# Side-chain changes in a minibinder against a glycoside hydrolase

The target was a glycoside hydrolase family 43 protein from Dothideomycetidae.

Target sequence: MFRPLTLAATALLASSIAVARYTEEDEYEGLLEKRAPITPVMSGQNFPDPALIRMADGWHAFATNTLINGSWVHVPMAKSPDFQTWTYLTGVDAIPTLAAWVDLDSPRVWAPDVVQLGDGSFIMYYTAAYKEATNLHCVSYATSQTLLGPYVDALKEPWICPTAIGGAIDPSGYTNSDGTRWVVYKIDGNAVGHGGSCGNTVEPIVSTPIMLQQVNAADGYSKIGEPVQLITNGPADGPVVEAPSLSYLGGKYVLFFSSNCFATTLYDVSYATASHIKGPYTKYGPLFVTGTDGMTSPGGLDIAVNVAHGVHGRDTPTAIIMDDPNGLTFFFGTSAGYYIA

Starting binder: VNYNSREKMEEFFQLVNFLINKLKQGKTDGIDKYMKRLEKLAEELIEHDEDFAEFFKDRFEQLLEKHKDSNPKVREFLEELLKEVEEIGKRLR

This is the structural model for those sequences.
Amino acid sequence: MFRPLTLAATALLASSIAVARYTEEDEYEGLLEKRAPITPVMSGQNFPDPALIRMADGWHAFATNTLINGSWVHVPMAKSPDFQTWTYLTGVDAIPTLAAWVDLDSPRVWAPDVVQLGDGSFIMYYTAAYKEATNLHCVSYATSQTLLGPYVDALKEPWICPTAIGGAIDPSGYTNSDGTRWVVYKIDGNAVGHGGSCGNTVEPIVSTPIMLQQVNAADGYSKIGEPVQLITNGPADGPVVEAPSLSYLGGKYVLFFSSNCFATTLYDVSYATASHIKGPYTKYGPLFVTGTDGMTSPGGLDIAVNVAHGVHGRDTPTAIIMDDPNGLTFFFGTSAGYYIA
Amino acid sequence: VNYNSREKMEEFFQLVNFLINKLKQGKTDGIDKYMKRLEKLAEELIEHDEDFAEFFKDRFEQLLEKHKDSNPKVREFLEELLKEVEEIGKRLR
Repeated sequence: MFRPLTLAATALLASSIAVARYTEEDEYEGLLEKRAPITPVMSGQNFPDPALIRMADGWHAFATNTLINGSWVHVPMAKSPDFQTWTYLTGVDAIPTLAAWVDLDSPRVWAPDVVQLGDGSFIMYYTAAYKEATNLHCVSYATSQTLLGPYVDALKEPWICPTAIGGAIDPSGYTNSDGTRWVVYKIDGNAVGHGGSCGNTVEPIVSTPIMLQQVNAADGYSKIGEPVQLITNGPADGPVVEAPSLSYLGGKYVLFFSSNCFATTLYDVSYATASHIKGPYTKYGPLFVTGTDGMTSPGGLDIAVNVAHGVHGRDTPTAIIMDDPNGLTFFFGTSAGYYIA
Repeated sequence: VNYNSREKMEEFFQLVNFLINKLKQGKTDGIDKYMKRLEKLAEELIEHDEDFAEFFKDRFEQLLEKHKDSNPKVREFLEELLKEVEEIGKRLR
């Protein structure tokens, strides 16, 4: 006979989120195992939105544009042979020369993601400011024969930039088990919102969908078919869903994302699952909110699985978190770390 | 035409952390220039959404606690910046 009320107490701690989100049991089944917090590894140096790649010589990381010694570095880099001791690479930039479409006066190179291609070369998906609409950002790609670059974006126009609906940010690559390649990204619809928090809490609320684009598996950039919407901001997400990271866990596609405004205590890390890469996706979470492990507005926190994004934030500028031998990786700010077993 | 607070917020806190590290190294050159930039960014953010004034206060209280045992110049910088952000919020109200 099934026992009826074993978990009722934990359900009562759910916030006033009035949405069809699942129970705490469903959120944690096989996805996450907490570990001790990981201390800052960049000696307190800014290293926002880190992307991680494993190579034969160890771990390598790339980050959002960073102020170093009074100068902006477009994409700073770090390395570690053991994921414990990290060395920031001084005097180098992965993208030393920006593409013709970028606002060179204020480039705002964000959230790089680096993937190795089948021929051993590398592609970096990244965000930068659009010179023809300087309040907006676009997604593009840059390529290199070597891991440390220089990466070159030879395009005259940005790769993905629907300016009429706010542009695009936060690209993340995914290689499926069948060898197909995909890129998820956010439509930055809050950039054309009507005011309020993140520019998008005054009606009408503008959609900020996470999109999926198939790309040619060999080159990583030639688009195959039209992009597909995976999720968008609903009532529980407020102005924003963003910072997508796609993975395959426990027999399902798992899309990690953040919801709500990064400048409020409502910013979170959530996820959605689907049986098929194109969906339909069902939202769960949140996984991390204000108060989780003493974090306040993990709103500077971006999480990616398999290539974890670090803390994207105003108060926790640098974190790199790697999986322990048993799990997937989260990247957190300087005060916390999680592993997937 | 369109305002994007995210880029200004990112620059703001990267500059704050950069100046904290600079002050820990005993370096003070150029700080006035960076302080003026921080004040301009805060003014632009708060003018767009007055809720940023409370957001900044919350973040600086956390930074002050994190750096409570740091050298006096770091604490003085954070206290002065908090005061400036609060004054900007009052002026723009």

All structures and effects on binding were computed by a predictive model, and none was measured.

## 1. Candidate E7L, E10S, R59M

Binder Glu7 formed a salt bridge with target Arg108, Glu10 lay near the target's like-charged Asp49, and Arg59 paired with target Asp315 and hydrogen-bonded to Ser297.

The candidate came out far behind the starting binder in the prediction and could not be placed reliably on the target. Losing the salt bridges may have contributed, but no single change could be blamed.

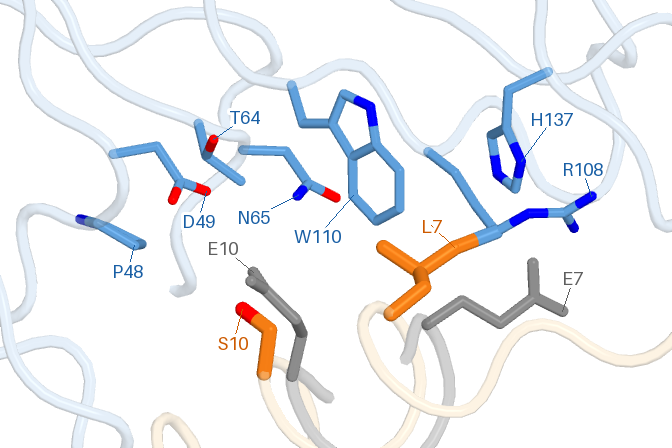
E7L and E10S near target Asp49, Arg108 and Trp110, with old side chains gray, new ones orange and target residues blue. Dashes in these pictures mark polar contacts in a single prediction; the text counts only contacts that most of the models share.

## 2. Candidate F13S, D49S

Binder Phe13 only grazed target Asp315, and the binder's loop residue Asp49 brushed target Gly196 and Ser197.

The prediction was essentially level, so the parent sequence stayed. The binder shifted, with Ser13 making no lasting contact and Ser49 still skimming Gly196. Neither original side chain seemed to contribute much at this stage.

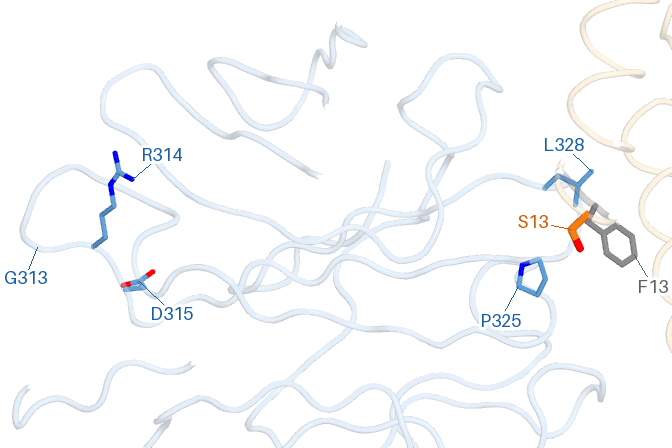
F13S near target Arg314, Asp315 and Pro325.

## 3. Candidate N2D, E10K, F55N

Binder Asn2 lightly touched target Asn135, Glu10 faced target Asp49, and Phe55, in the third helix, rested against target Ala263 and Arg314.

These changes were computed to be favorable and became the parent sequence. In a shifted pose, Lys10 formed a salt bridge with target Asp49, Asn55 lay against Thr264, and Asp2 still brushed Asn135. Turning repulsion into attraction may have helped, though that change was not isolated.

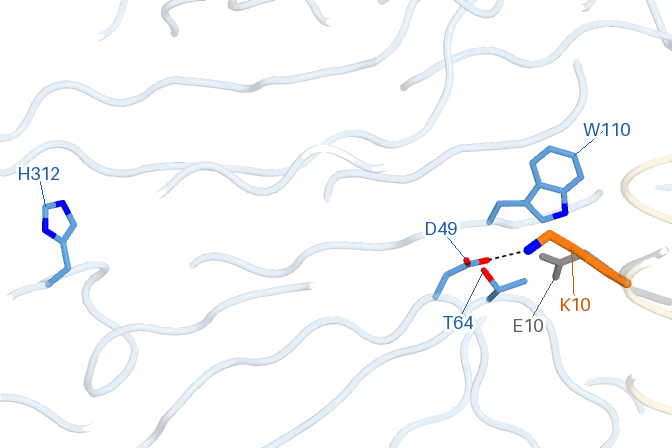
E10K beside target Asp49, Thr64 and Trp110.

## 4. Candidate K10Q, Q62R, L63N

Binder Lys10 paired with target Asp49, Gln62 leaned on target Thr296, and Leu63 scarcely reached target Asn326.

The candidate roughly tied in the prediction and was not kept. Gln10 hydrogen-bonded to target Asp49 and Trp110, Arg62 lay against Thr290 and Thr296, and Asn63 remained peripheral. A positive charge at binder position 10 thus appeared dispensable.

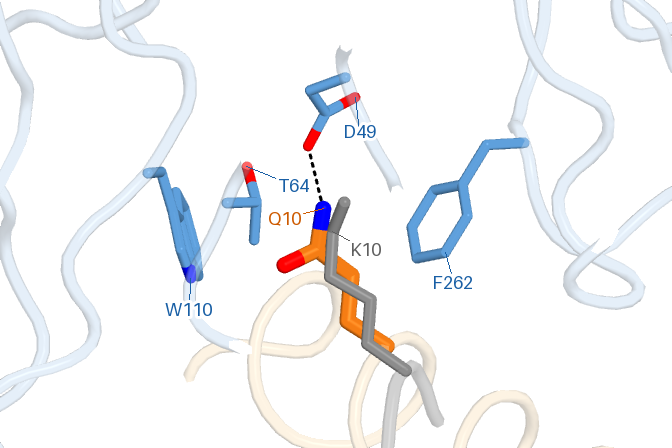
K10Q among target Asp49, Trp110 and Phe262.

## 5. Candidate K10E, R59I, K66R

Binder Lys10 again started beside target Asp49. Arg59 hydrogen-bonded to the target's Phe262 backbone and lay across Ala263, Thr264 and Pro325, while Lys66 engaged target Gly294 and Asp324.

This combination came out ahead in the prediction and was carried forward. The binder moved: Ile59 sat on target Ala263, Arg66 paired with Asp315, and the restored Glu10 made only slight contacts. Binder Asp2 gained a hydrogen bond to target Thr134, and Asn4 settled against target Asn135 and His137. The gain may have reflected this reseating more than any one side chain.

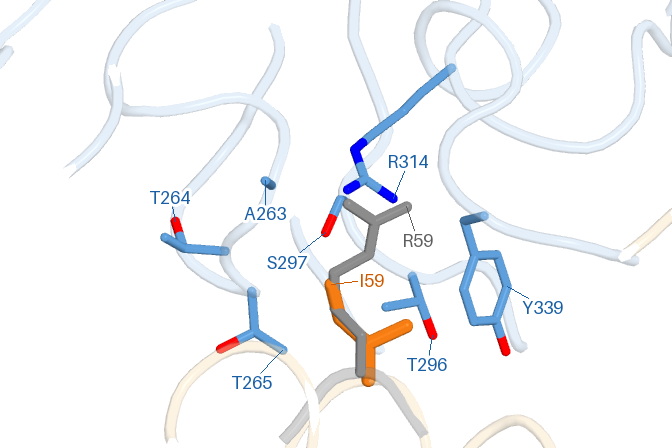
R59I near target Ala263, Thr264 and Thr265.

## 6. Candidate N4T, N17H, I59L

Binder Asn4 hydrogen-bonded to the backbone of target Asn135, Asn17 bonded to target Gly44 and Asn46, and Ile59 covered target Ala263.

The set was computed to be strongly unfavorable. Thr4 and His17 still touched the target but lost those hydrogen bonds, although Leu59 spread across Ala263, Thr264 and Thr265. The asparagine amides probably supplied a bonding geometry that broader packing could not replace.

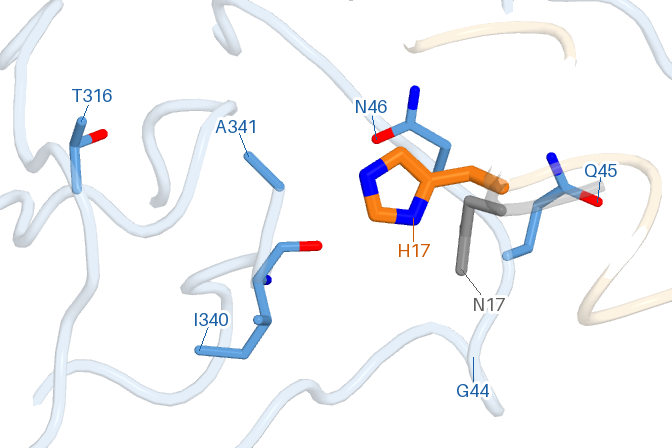
N17H beside target Gly44, Gln45 and Asn46.

## 7. Candidate E7Q, D49E

Binder Glu7 nestled among target Arg108, Trp110 and His137, hydrogen-bonding to His137 and, through a backbone interaction, to Arg108. Binder Asp49 rested on target Gly196.

The pair fell behind in the prediction. Gln7 bonded to target Asn65 and Trp110 instead, Glu49 merely skimmed the Gly196 loop, and binder Glu11 lost its salt bridge to Arg108. Removing an acid beside that arginine may have been costly.

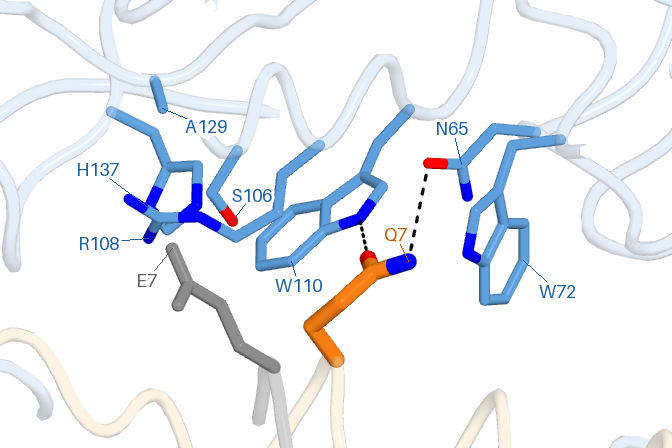
E7Q among target Asn65, Arg108, Trp110 and His137.

## 8. Candidate R6K, R66K

Binder Arg6 lay against target Trp110, Ile169 and Phe262 and formed a salt bridge with Glu242. Arg66 paired with target Asp315.

The computed effect was about neutral, leaving the parent sequence in place. Lys6 reproduced the arginine's contacts, while Lys66 turned to target Thr296 and Asp324. Either long, positively charged side chain apparently served at both positions.

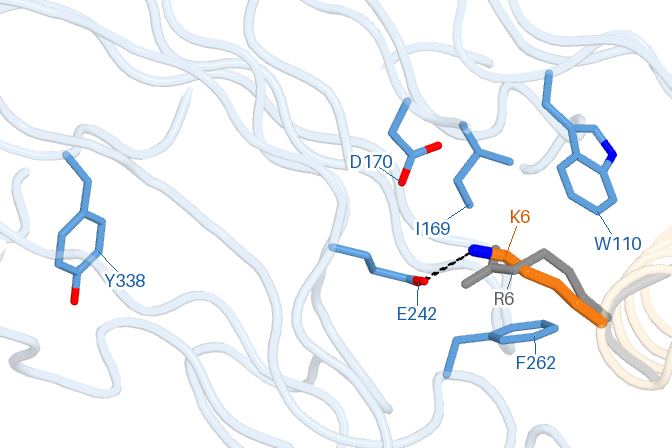
R6K among target Trp110, Ile169, Glu242 and Phe262.

## 9. Candidate E10D, D49S, R66Q

Binder Glu10 brushed target Thr64, Asn65 and Trp110, binder Asp49 lay on target Gly196, and Arg66 held its salt bridge to target Asp315.

In the prediction this candidate finished well behind. Asp10 and Ser49 barely met the target, and Gln66 traded the salt bridge for hydrogen bonds to Gly294 and Thr296. Binder Asn4 also slipped off target His137. These modest differences did not clearly explain so large a drop.

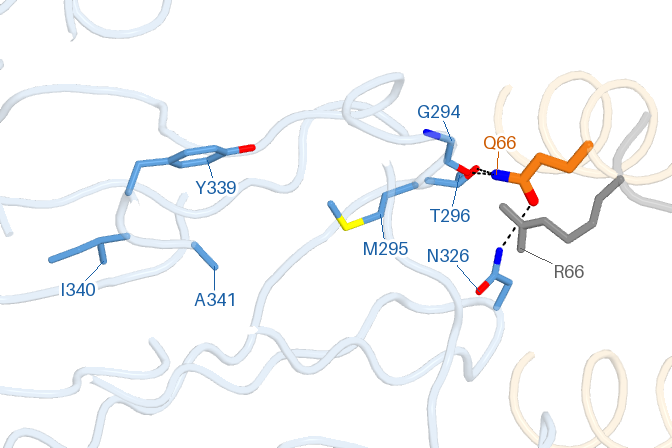
R66Q near target Gly294, Met295 and Thr296.

## 10. Candidate F13V, N17L, H48S

Binder Phe13 now packed against target Ala263, Asn17 bonded to target Gly44 and Asn46, and His48 grazed target Gly196.

The changes were computed to be highly unfavorable. Val13 hardly reached the target, Ser48 stayed marginal, and Leu17 touched Asn46 without hydrogen bonding. As in candidate 6, losing the amide at binder position 17 was a plausible cause, again confounded by other changes.

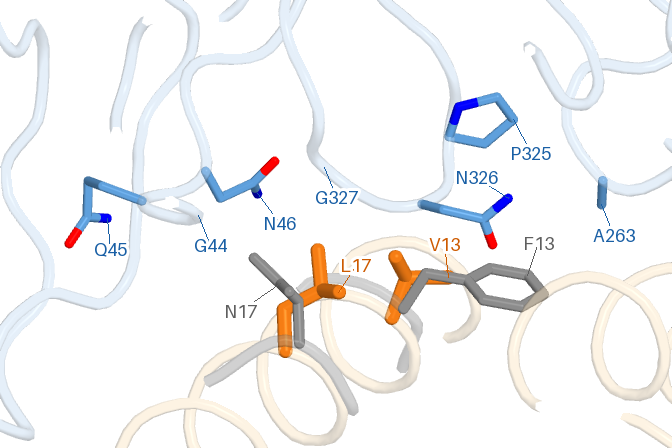
N17L and F13V near target Gly44, Asn46, Ala263 and Pro325.

## 11. Candidate V1N, D49G

Binder Val1 had no persistent contact, and binder Asp49 lay against target Gly196.

The prediction put this pair ahead, and it became the parent sequence. Asn1 only brushed target Thr134 and Asn135, but Gly49 formed a backbone-to-backbone hydrogen bond with Gly196. Neighboring binder Glu50 settled onto target Ser197 and Cys198. Glycine, small and flexible, probably let the loops approach closely, although it was not tested alone.

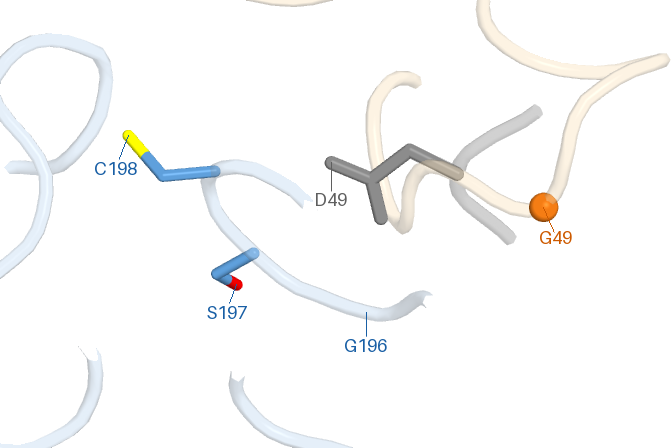
D49G beside target Gly196, Ser197 and Cys198.

## 12. Candidate N4I, E10D

Binder Asn4 bonded to the target's Asn135 backbone and touched His137. Glu10 by now hydrogen-bonded to target Asn65 and formed a salt bridge with Arg108.

This candidate came out far behind in the prediction. Ile4 lost steady contact, and Asp10 kept Asn65 but not the salt bridge. Isoleucine has no side-chain hydrogen-bonding group, and aspartate is a carbon shorter than glutamate, so both changes could have mattered.

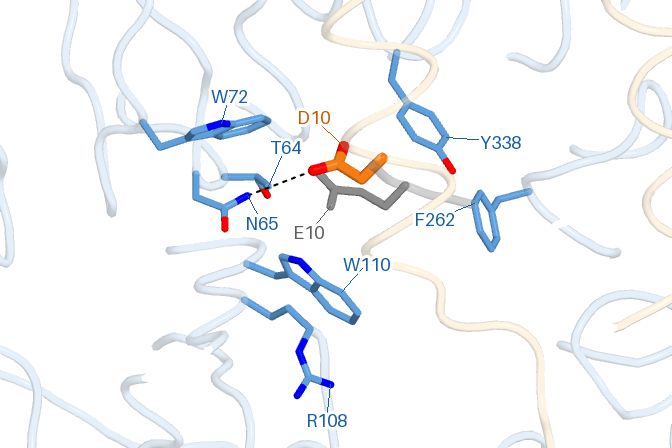
E10D near target Asn65, Arg108 and Trp110.

## 13. Candidate E7D, E11D

Binder Glu7 contacted target Arg108, Trp110 and His137, while Glu11 lay on target Trp72 and paired with Arg108.

Shortening both acids was computed to be unfavorable. Each aspartate formed a salt bridge with Arg108, but Asp7 no longer packed against Trp110, nor Asp11 against Trp72. Charge alone seemed insufficient, perhaps because glutamate's extra methylene helped cover the aromatic rings.

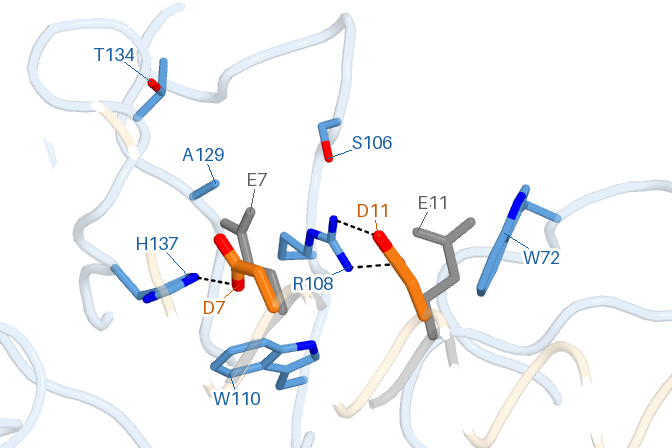
E7D and E11D near target Trp72, Arg108, Trp110 and His137.

## 14. Candidate D2S, Y3D, D51E

Binder Asp2 hydrogen-bonded to target Thr134 despite the nearby like charge of Asp103. Tyr3 grazed target Asn135, and Asp51 made a backbone hydrogen bond with target Gly196.

The candidate landed behind in the prediction. Ser2 lost Thr134, Asp3 lay against target Asn135 and Ala191, and Glu51 bonded to Ser197. Binder positions 49 and 51 both lost their backbone bonds to Gly196, which the new contacts apparently did not offset.

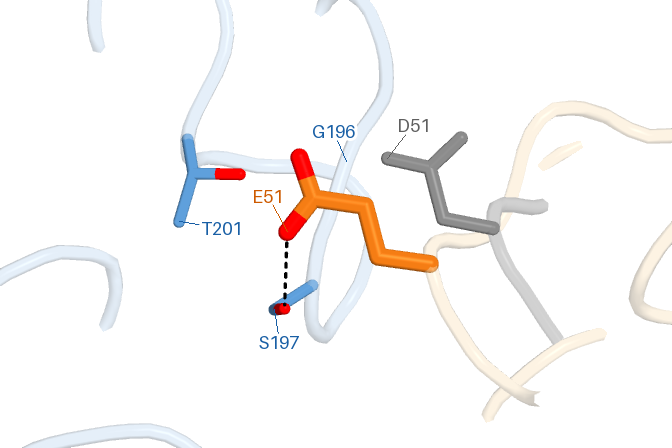
D51E near target Gly196, Ser197 and Thr201.

## 15. Candidate E7N, E10T, N21H

Binder Glu7 and Glu10 both engaged target Arg108, and Asn21 hydrogen-bonded to the backbone of target Gly44.

The computed effect was unfavorable. Asn7 still bonded to Arg108 but lost His137, Thr10 only packed against Trp110, and His21 switched to Gln45. Short, neutral side chains probably complemented the target arginine less well than the glutamates had.

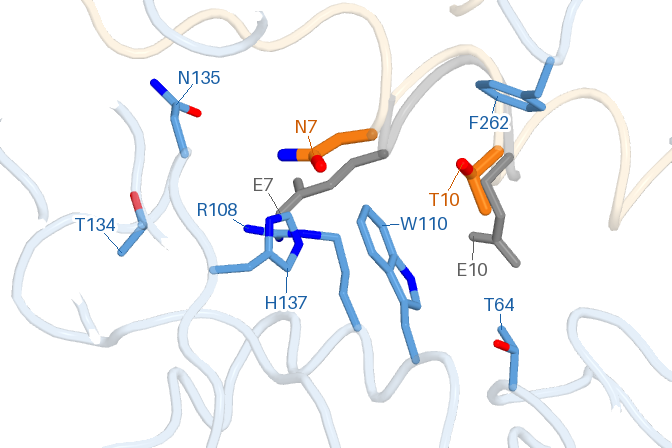
E7N and E10T near target Arg108, Trp110 and His137.

## 16. Candidate Y3T, I59T, Q62Y

Binder Tyr3 barely met target Asn135, Ile59 spanned target Ala263, Thr264 and Thr265, and Gln62 hydrogen-bonded to target Thr296.

The prediction placed these changes far behind. Thr3 remained marginal, Thr59 exchanged its packing for a bond to the Ala263 backbone, and Tyr62 spread over Thr265, Thr290 and Thr296 while bonding to Met295. Losing the nonpolar cover at binder position 59 may have hurt, as may accommodating the bulky tyrosine.

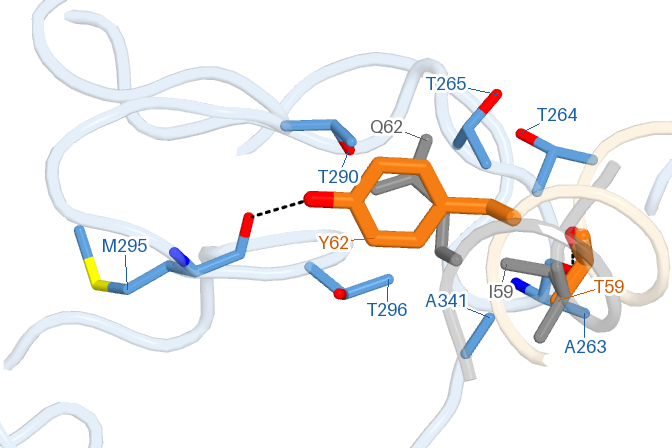
I59T and Q62Y near target Ala263, Thr265, Thr290 and Thr296.

## 17. Candidate S5M, E10H, G49A

Binder Ser5 brushed target Cys198 and Gly199, Glu10 engaged target Asn65 and Arg108, and Gly49 bonded to the target's Gly196 backbone.

The combination was computed to be very unfavorable. His10 kept Asn65 and touched Trp72 but lost the salt bridge, while neither Met5 nor Ala49 held a contact. Even a methyl group may have disturbed the loop pairing, though the other changes could share the blame.

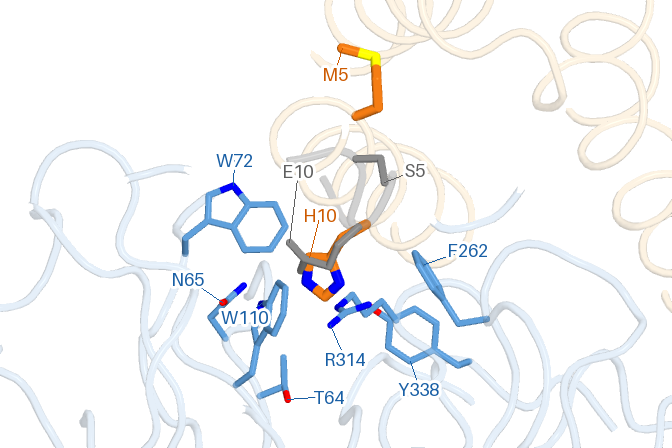
E10H and S5M with target Asn65, Trp72, Trp110 and Phe262.

## The resulting binder

Candidate 11 was the best overall, far ahead of the start in the prediction and with a confidently modelled interface. It carried V1N, N2D, D49G, F55N, R59I and K66R, with position 10 back at glutamate.

Final binder: NDYNSREKMEEFFQLVNFLINKLKQGKTDGIDKYMKRLEKLAEELIEHGEDFAENFKDIFEQLLERHKDSNPKVREFLEELLKEVEEIGKRLR

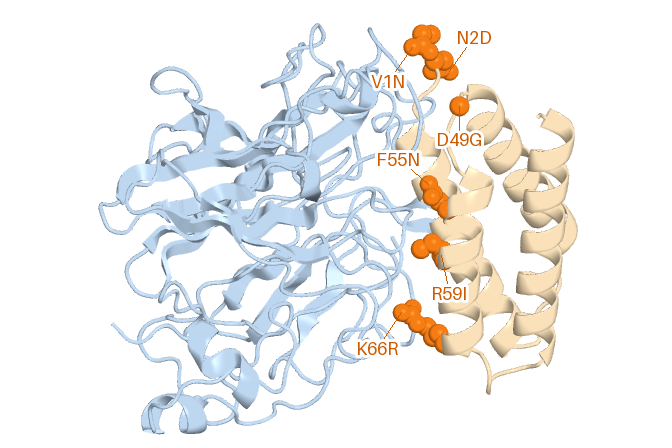
The whole final complex, with the target pale blue, the binder pale orange and side chains that differ from the start as orange spheres.

## What the predictions favored

The binder's first helix carried much of the interface. The predictions favored glutamates at positions 7, 10 and 11, around target Arg108, Trp72 and Trp110, and arginine or lysine at position 6, facing target Glu242. Binder Gln14, never varied, joined Asn17 and Asn21 in hydrogen bonding to the target loops around Gly44, Asn46 and Asn65.

Elsewhere, the favored binder had Asp2 and Asn4 against target Thr134 and Asn135, Gly49 and Asp51 pairing with the target's Gly196 backbone, and nonpolar Ile59 over target Ala263 to Thr265.

Since changes always came in groups, these preferences remained inferences. The predictions argued against shortening the first helix's interface glutamates, neutralizing Glu7, replacing Asn4 or Asn17 with side chains that lost their hydrogen bonds, and adding bulk at binder position 49 once the loops had paired.